The nanobody in this walk-through covers a largely helical face of a protein-tyrosine-phosphatase from notothenioid fish. Leucine and phenylalanine side chains make much of that face greasy, with loops and charged residues around its rim. All the structures and outcomes here are computer predictions, not measurements.

Target sequence: MLQLCQVTRSLFISNCRSACSEELLQRENITFVINVSKKQPFPADVQRWQTLRIPVYDDPNEDLLSHFDRSADSIQQEALRGGRSLVYCKNGRSRSATICIAYLMKHREMKLFEAKLVRNI

Starting nanobody: QVQLQESGGGLVQAGGSLRLSCAASAALSSFLGMGWYRQAPGKERAAAAAANIFGGTEAADSVKGRFTISRDNAKNTVYLQMNSLKPEDTAVYYCAALSYRGPATDYWGQGTQVTVSS

Predicted starting complex, target first:
């Protein structure tokens, strides 16, 4: 089943298969696409979207830490100008969830003990 | 597999202080945050205080102003400074950490008993 999971009013998370459905991105009014992978594709008509690639494998030794500030700030800036962001990785469960949690902690005052709920999406 | 090892619990008189330590077997930068839960006899485990990777802190209302969380990155250790202790602070205190490396998982310490006598 293809779907974008809503995290906030302006933030969505998914796997790559769903993120590459241009119909689904248009239906949800996505304006900014963050691809947290080295090899997963962007949607085909990439010119329609502002994009950011965070080039990491799904590997415990990959350096996600160095990407937290920029990605969290980019999601916030898009939200402040009325846009809607999608964050995805291959499976939509680890790398993308971590980036979403980083945003929520930095800009939405997410408590550490609440962060588990985002991981279960 | 990350291990968390707690220390510093014990018996203290009301009004006293204790410092709890939680040593992690991995760099603290491996976690989105670390913190302390506590469980009083007959009650559910409840959040006490935590710090996230961005330096933000949180604390339960019952401990605000009395408990301070800090970290020593060189020793991979998080501290809970507990001042002005009250009998109602009596509980088992658990260290917890939220990892972002590998499978998203929580790590828990074994717990350390804090007993505050009147």
């Amino acid at each position: 089943m293809l779907q974008l999971c809503q995290v906030t009013r302006s933030l969505f998370i998914s796997n790559c298969r769903s993120a590459c459905s241009e119909e689904l991105l248009q239906r949800e009014n996505i304006t900014f696409v963050i691809n947290v992978s080295k090899k997963q594709p962007f949607p085909a008509d990439v010119q329609r979207w502002q994009t950011l690639r965070i080039p990491v494998y799904d590997d415990p030794n990959e350096d996600l830490l160095s990407h937290f500030d920029r990605s969290a700030d980019s999601i916030q800036q898009e939200a402040l100008r009325g846009g809607r962001s999608l964050v995805y990785c291959k499976n939509g469960r680890s790398r993308s969830a971590t980036i979403c949690i980083a945003y929520l902690m930095k800009h939405r005052e997410m408590k550490l003990f609440e962060a588990k709920l985002v991981r279960n999406i | 597999q990350v291990q968390l090892q707690e220390s510093g619990g014990g018996l203290v008189q009301a009004g006293g202080s204790l410092r709890l330590s939680c040593a992690a077997s991995a760099a603290l930068s491996s976690f989105l945050g670390m913190g302390w839960y506590r469980q009083a006899p007959g009650k559910e485990r409840a959040a006490a205080a935590a710090a996230n990777i961005f330096g933000g802190t949180e604390a339960a209302d019952s401990v605000k102003g009395r408990f301070t969380i800090s970290r020593d990155n060189a020793k991979n250790t998080v501290y809970l400074q507990m001042n002005s202790l009250k009998p109602e602070d009596t509980a088992v205190y658990y260290c917890a950490a939220l990892s972002y490396r590998g499978p998203a998982t929580d790590y828990w310490g074994q717990g350390t008993q804090v007993t505050v006598s009147s």

Numbering runs sequentially along each chain, without an antibody scheme. At the start, the binder's L32, I53, F54 and Y100 gather around target F68, while its Y37, A47, A50 and E58 meet target F113. Each mutant is made from the best design so far and compared with it.

## Y100L in CDR3

Y100L replaces a tyrosine that rests against target L64, F68 and T98. Predicted affinity falls. The mutant cannot be placed reliably, so its contacts are unknown, but leucine may be too small for this patch.

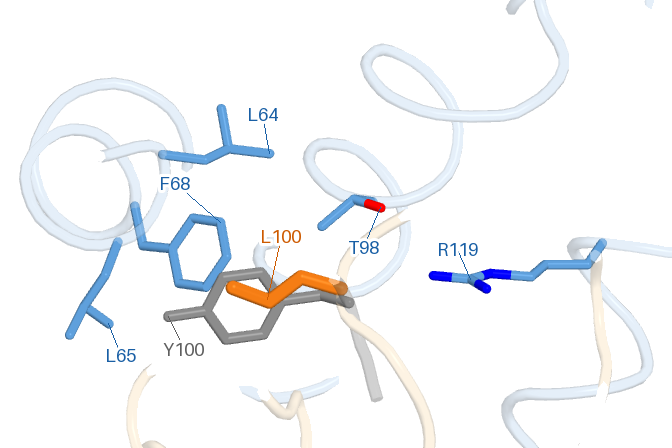
Y100L near target L64, F68 and T98, with the old side chain gray, the new one orange and target residues blue. Here and below, any dashes link polar atoms that lie close in one sampled model; the text counts only contacts that most of the models share.

## R101Q in CDR3

The binder's R101 lies against target P60, and R101Q shortens it and removes its charge. The modelled interface deteriorates. No dependable pose emerges, though a positive charge plausibly suits a loop carrying target D58 and D59.

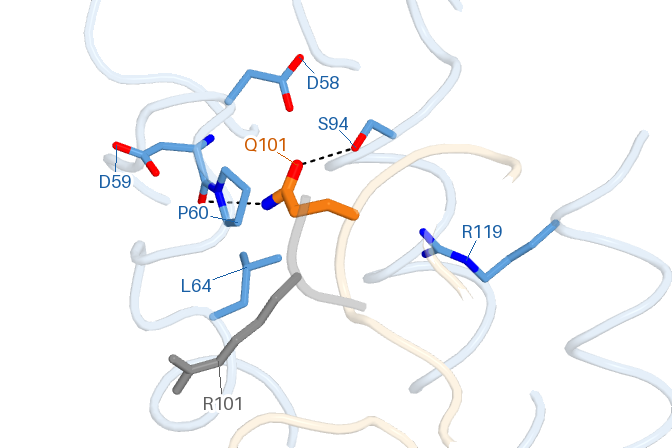
R101Q beside target D58, D59 and P60.

## N52W in CDR2

N52W puts tryptophan where asparagine only grazes target M105. This is a much poorer predicted binder. Its placement is uncertain; perhaps the light contact does not mean there is room for a large ring.

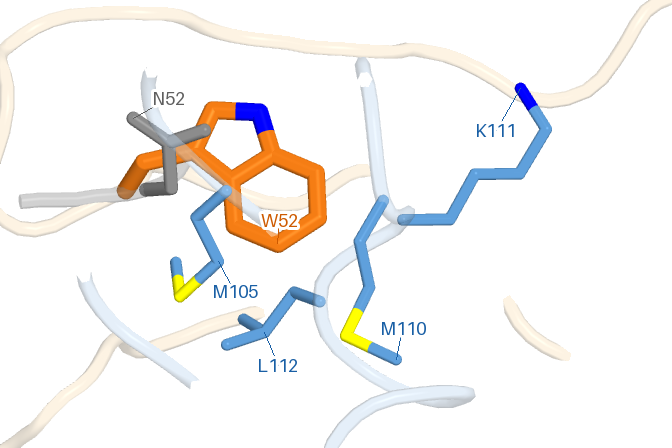
N52W near target M105, K111 and L112.

## Y100F in CDR3

Y100F removes just the hydroxyl from the ring touching target L64, F68 and T98. Predicted affinity drops. With no trustworthy pose, the contacts cannot explain why so small a change matters here.

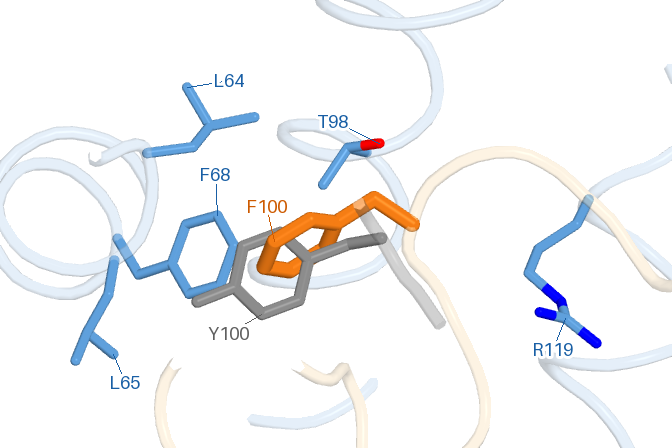
Y100F with target L64, F68 and T98.

## G35Y in CDR1

The binder's G35 brushes target L112, and G35Y gives it an aromatic side chain. The modelled interface deteriorates. The binding arrangement is unresolved, but tyrosine may crowd a space that glycine leaves open.

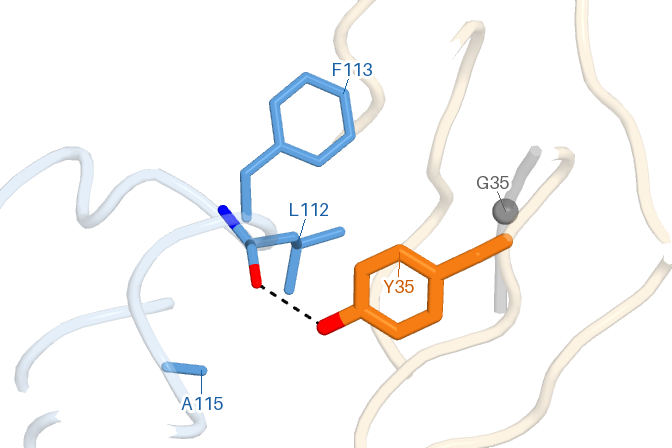
G35Y facing target L112, F113 and A115.

## R101I in CDR3

R101I swaps the arginine against target P60 for a branched, nonpolar residue. The mutant is a poorer predicted binder, again without a reliable pose. Since glutamine also does worse, arginine's reach or charge probably matters.

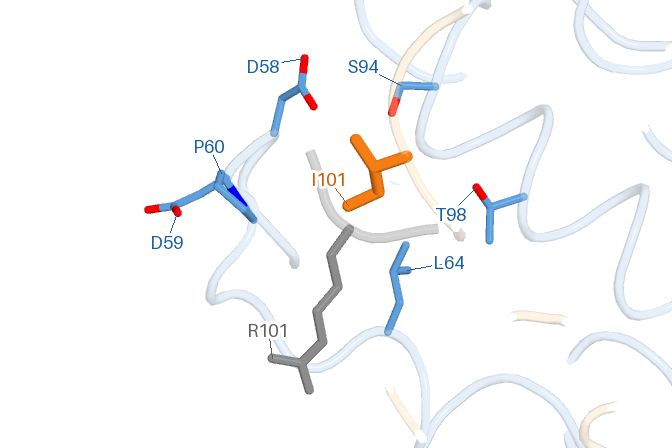
R101I laid onto the earlier design's pose, near target D58, P60 and L64.

## G33I in CDR1

G33I adds bulk to a glycine in faint contact with target L112. Predicted affinity falls sharply. No convincing complex is found; a side chain here might obstruct close approach or strain the loop's backbone.

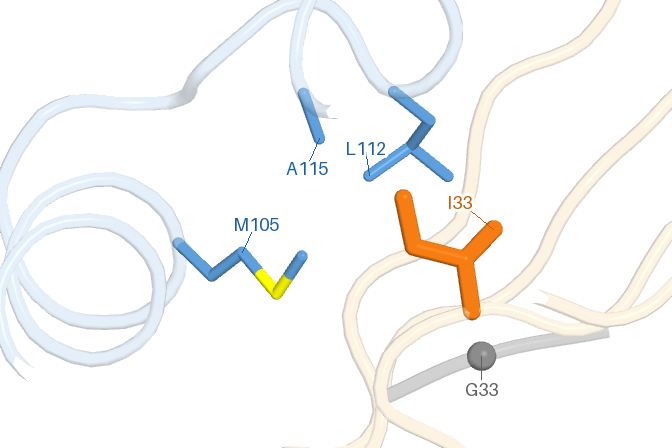
G33I near target M105, L112 and A115.

## Y100W in CDR3

Y100W enlarges the ring that lies on target L64, F68 and T98. The modelled interface improves, and the change is carried forward. Tryptophan touches target L64, L65, R95 and T98, so its broader face probably spans the patch well. The binder's R101 also gains a salt bridge to target D58, while its D106 loses one to target K116.

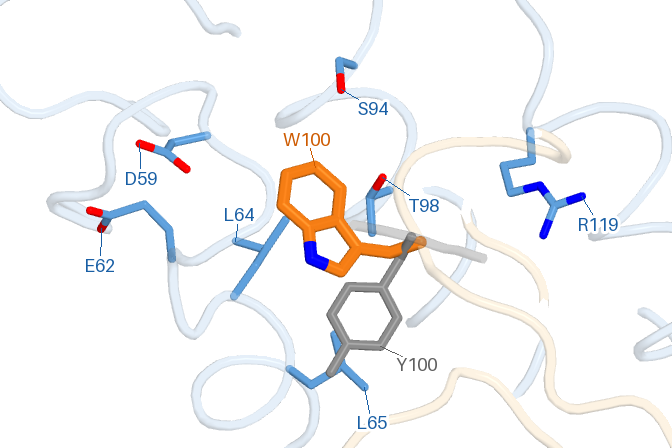
Y100W among target L64, L65 and T98.

## A104P in CDR3

In the best design so far, the binder's A104 has no consistent partner. With A104P, predicted affinity rises, and proline is kept. The binder shifts, seating the proline against target A97, T98, I101 and R119, while its A47 and A50 leave target F113. The compact ring likely supplies nonpolar contact and stiffens the loop.

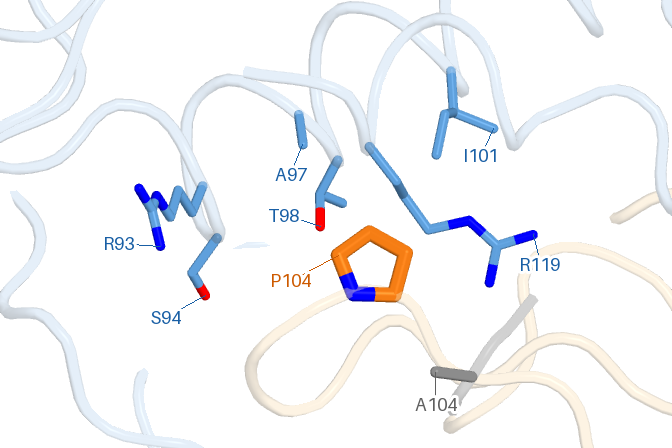
A104P near target A97, T98, I101 and R119, with the old binder laid onto the new pose.

## P104N in CDR3

P104N substitutes a polar amide for the proline on target A97, T98, I101 and R119. The modelled interface deteriorates badly. Asparagine finds no lasting contact, the pose moves, and the binder's L32 loses target A102 and M105. Proline thus seems to position more than itself.

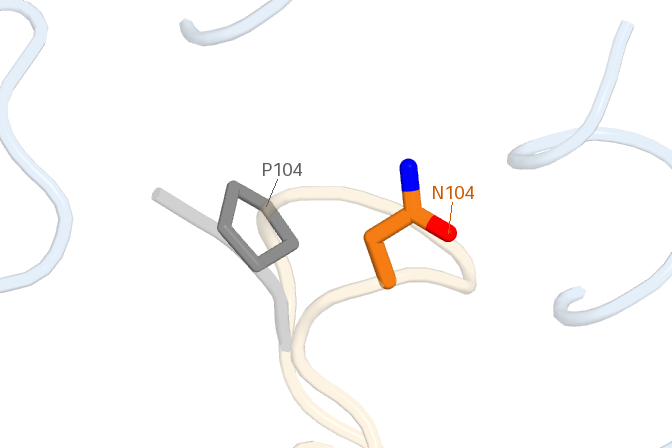
P104N with the old binder laid onto the new pose and no target residue close enough to draw.

## N52Y in CDR2

The binder's N52 now touches target M105 and hydrogen-bonds to its backbone. N52Y yields a poorer predicted binder. Tyrosine reaches target M105, K111 and L112 and bonds to the L112 backbone, but the binder's E58 loses its own bond there. As with tryptophan, a large ring may disturb more than it adds.

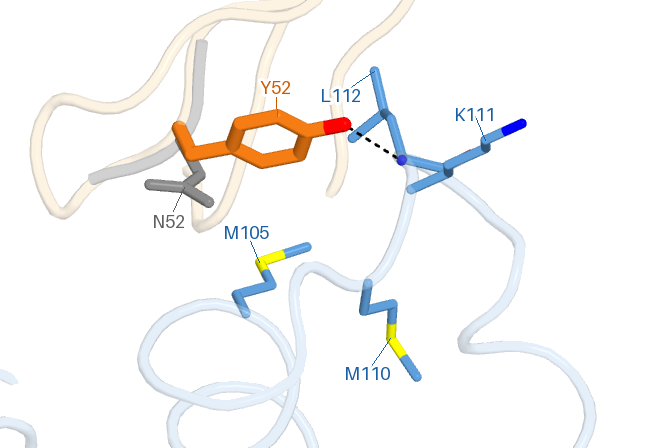
N52Y beside target M105, K111 and L112.

## L98F in CDR3

L98F enlarges a leucine that sits against target L112. Predicted affinity falls steeply. Phenylalanine retains that contact and adds target A115 and K116, so the contacts do not explain the loss. The rigid ring may simply fit less comfortably.

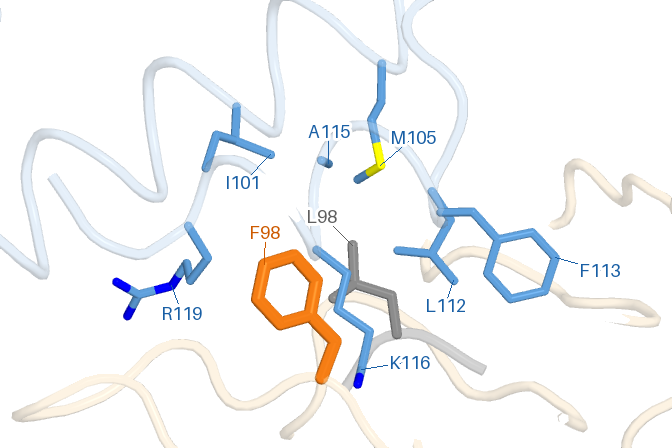
L98F near target L112, A115 and K116.

## D106Y in CDR3

The binder's D106 now touches target F113 and forms a salt bridge with target R119; D106Y removes its charge. The result is a better predicted binder and becomes the best design so far. Tyrosine lies against target L112, F113 and K116 and hydrogen-bonds to their backbone and that of A115. A ring with a polar tip apparently suits this mix of greasy side chains and accessible backbone.

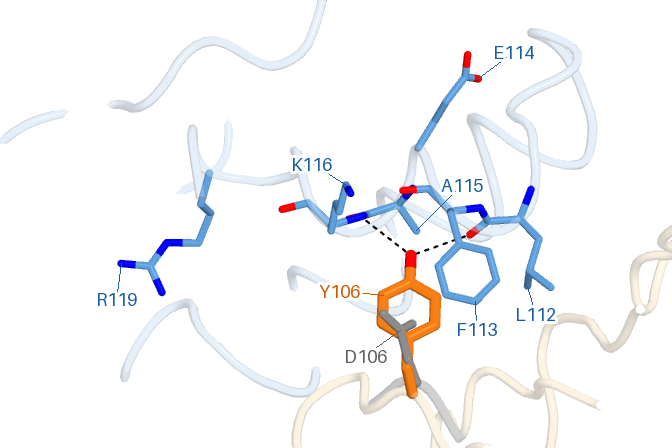
D106Y with target L112, F113, A115 and K116.

## G33D in CDR1

G33D places an acid at the glycine that skims target L112. The modelled interface deteriorates. Aspartate meets target M105, but the binder's Y106 loses target L112 and its W108 loses target F113. Together with the isoleucine result, this suggests little tolerance for a side chain here.

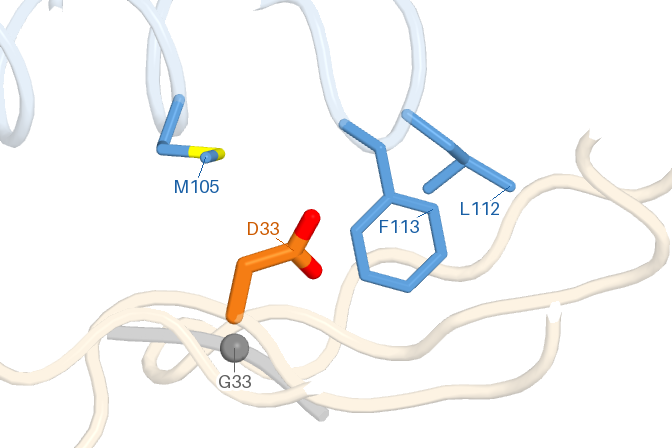
G33D near target M105, L112 and F113.

## P103F in CDR3

P103F replaces a proline that contacts target S94. Predicted affinity is essentially unchanged, and proline stays. Phenylalanine reaches target R93 and R119, while the binder's G102 loses its backbone hydrogen bond to target S94 and its W100 leaves target T98. Gains and losses may cancel.

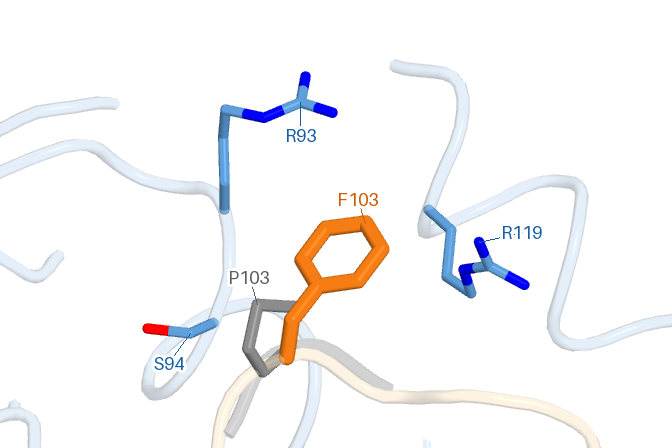
P103F beside target R93, S94 and R119.

## W100F in CDR3

W100F shrinks the ring now touching target L64, L65, F68 and T98. The modelled interface holds about level, and tryptophan is retained. Phenylalanine keeps target F68 and T98, and the binder's I53 picks up target L65. Phenylalanine did worse than tyrosine in the starting design, so the intervening changes may have made this position more forgiving.

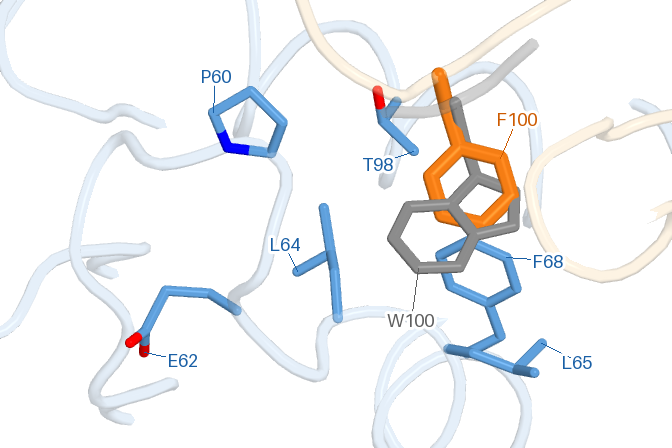
W100F among target L64, L65, F68 and T98.

## P104D in CDR3

P104D brings a negative charge to the site where proline meets target A97, T98 and I101. The mutant is a far poorer predicted binder. Aspartate makes no stable contact, the pose shifts, and the binder's G102 and P103 part from target S94. Like asparagine, it probably supplies neither proline's rigidity nor its nonpolar surface.

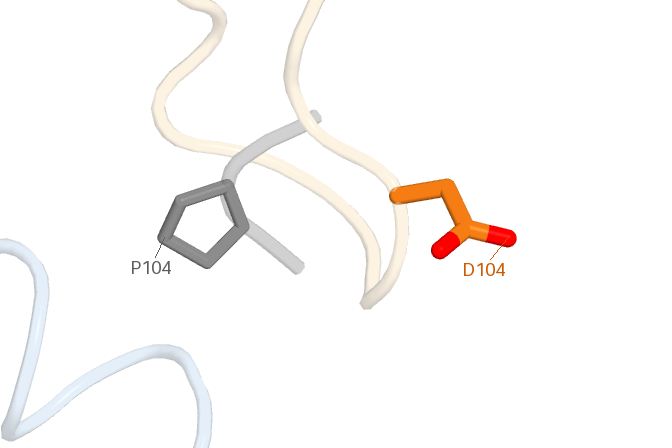
P104D with the old binder laid onto the new pose and no target residue within drawing range.

## What the target wants

The best design overall combines Y100W, A104P and D106Y. It is a far better predicted binder than the start, with a confidently modelled interface.

Final nanobody: QVQLQESGGGLVQAGGSLRLSCAASAALSSFLGMGWYRQAPGKERAAAAAANIFGGTEAADSVKGRFTISRDNAKNTVYLQMNSLKPEDTAVYYCAALSWRGPPTYYWGQGTQVTVSS

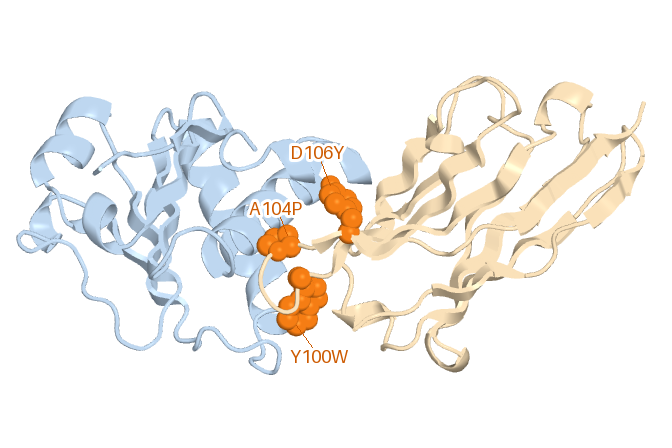
The whole final complex, with the target pale blue, the binder pale orange and side chains that differ from the start as orange spheres.

The predictions favor a mostly nonpolar interface led by CDR3. Binder position 100 suits an aromatic ring against target F68 and T98, with tryptophan also covering L64 and L65, although phenylalanine does about as well in the final setting. Position 104 favors proline against target A97, T98 and I101, and position 106 favors tyrosine along the target backbone from L112 to K116. The binder's L32 and F54 cover target F68, A102 and M105, and its Y37 and W108 meet target F113, though none of these was varied.

The predictions also favor keeping the binder's R101 by target P60, its glycines at 33 and 35, and its modestly sized N52 and L98, while position 103 accepts proline or phenylalanine. They argue against asparagine or aspartate at binder position 104 and against added bulk at 33, 35, 52 or 98 near target M105 and L112, even when it makes new contacts.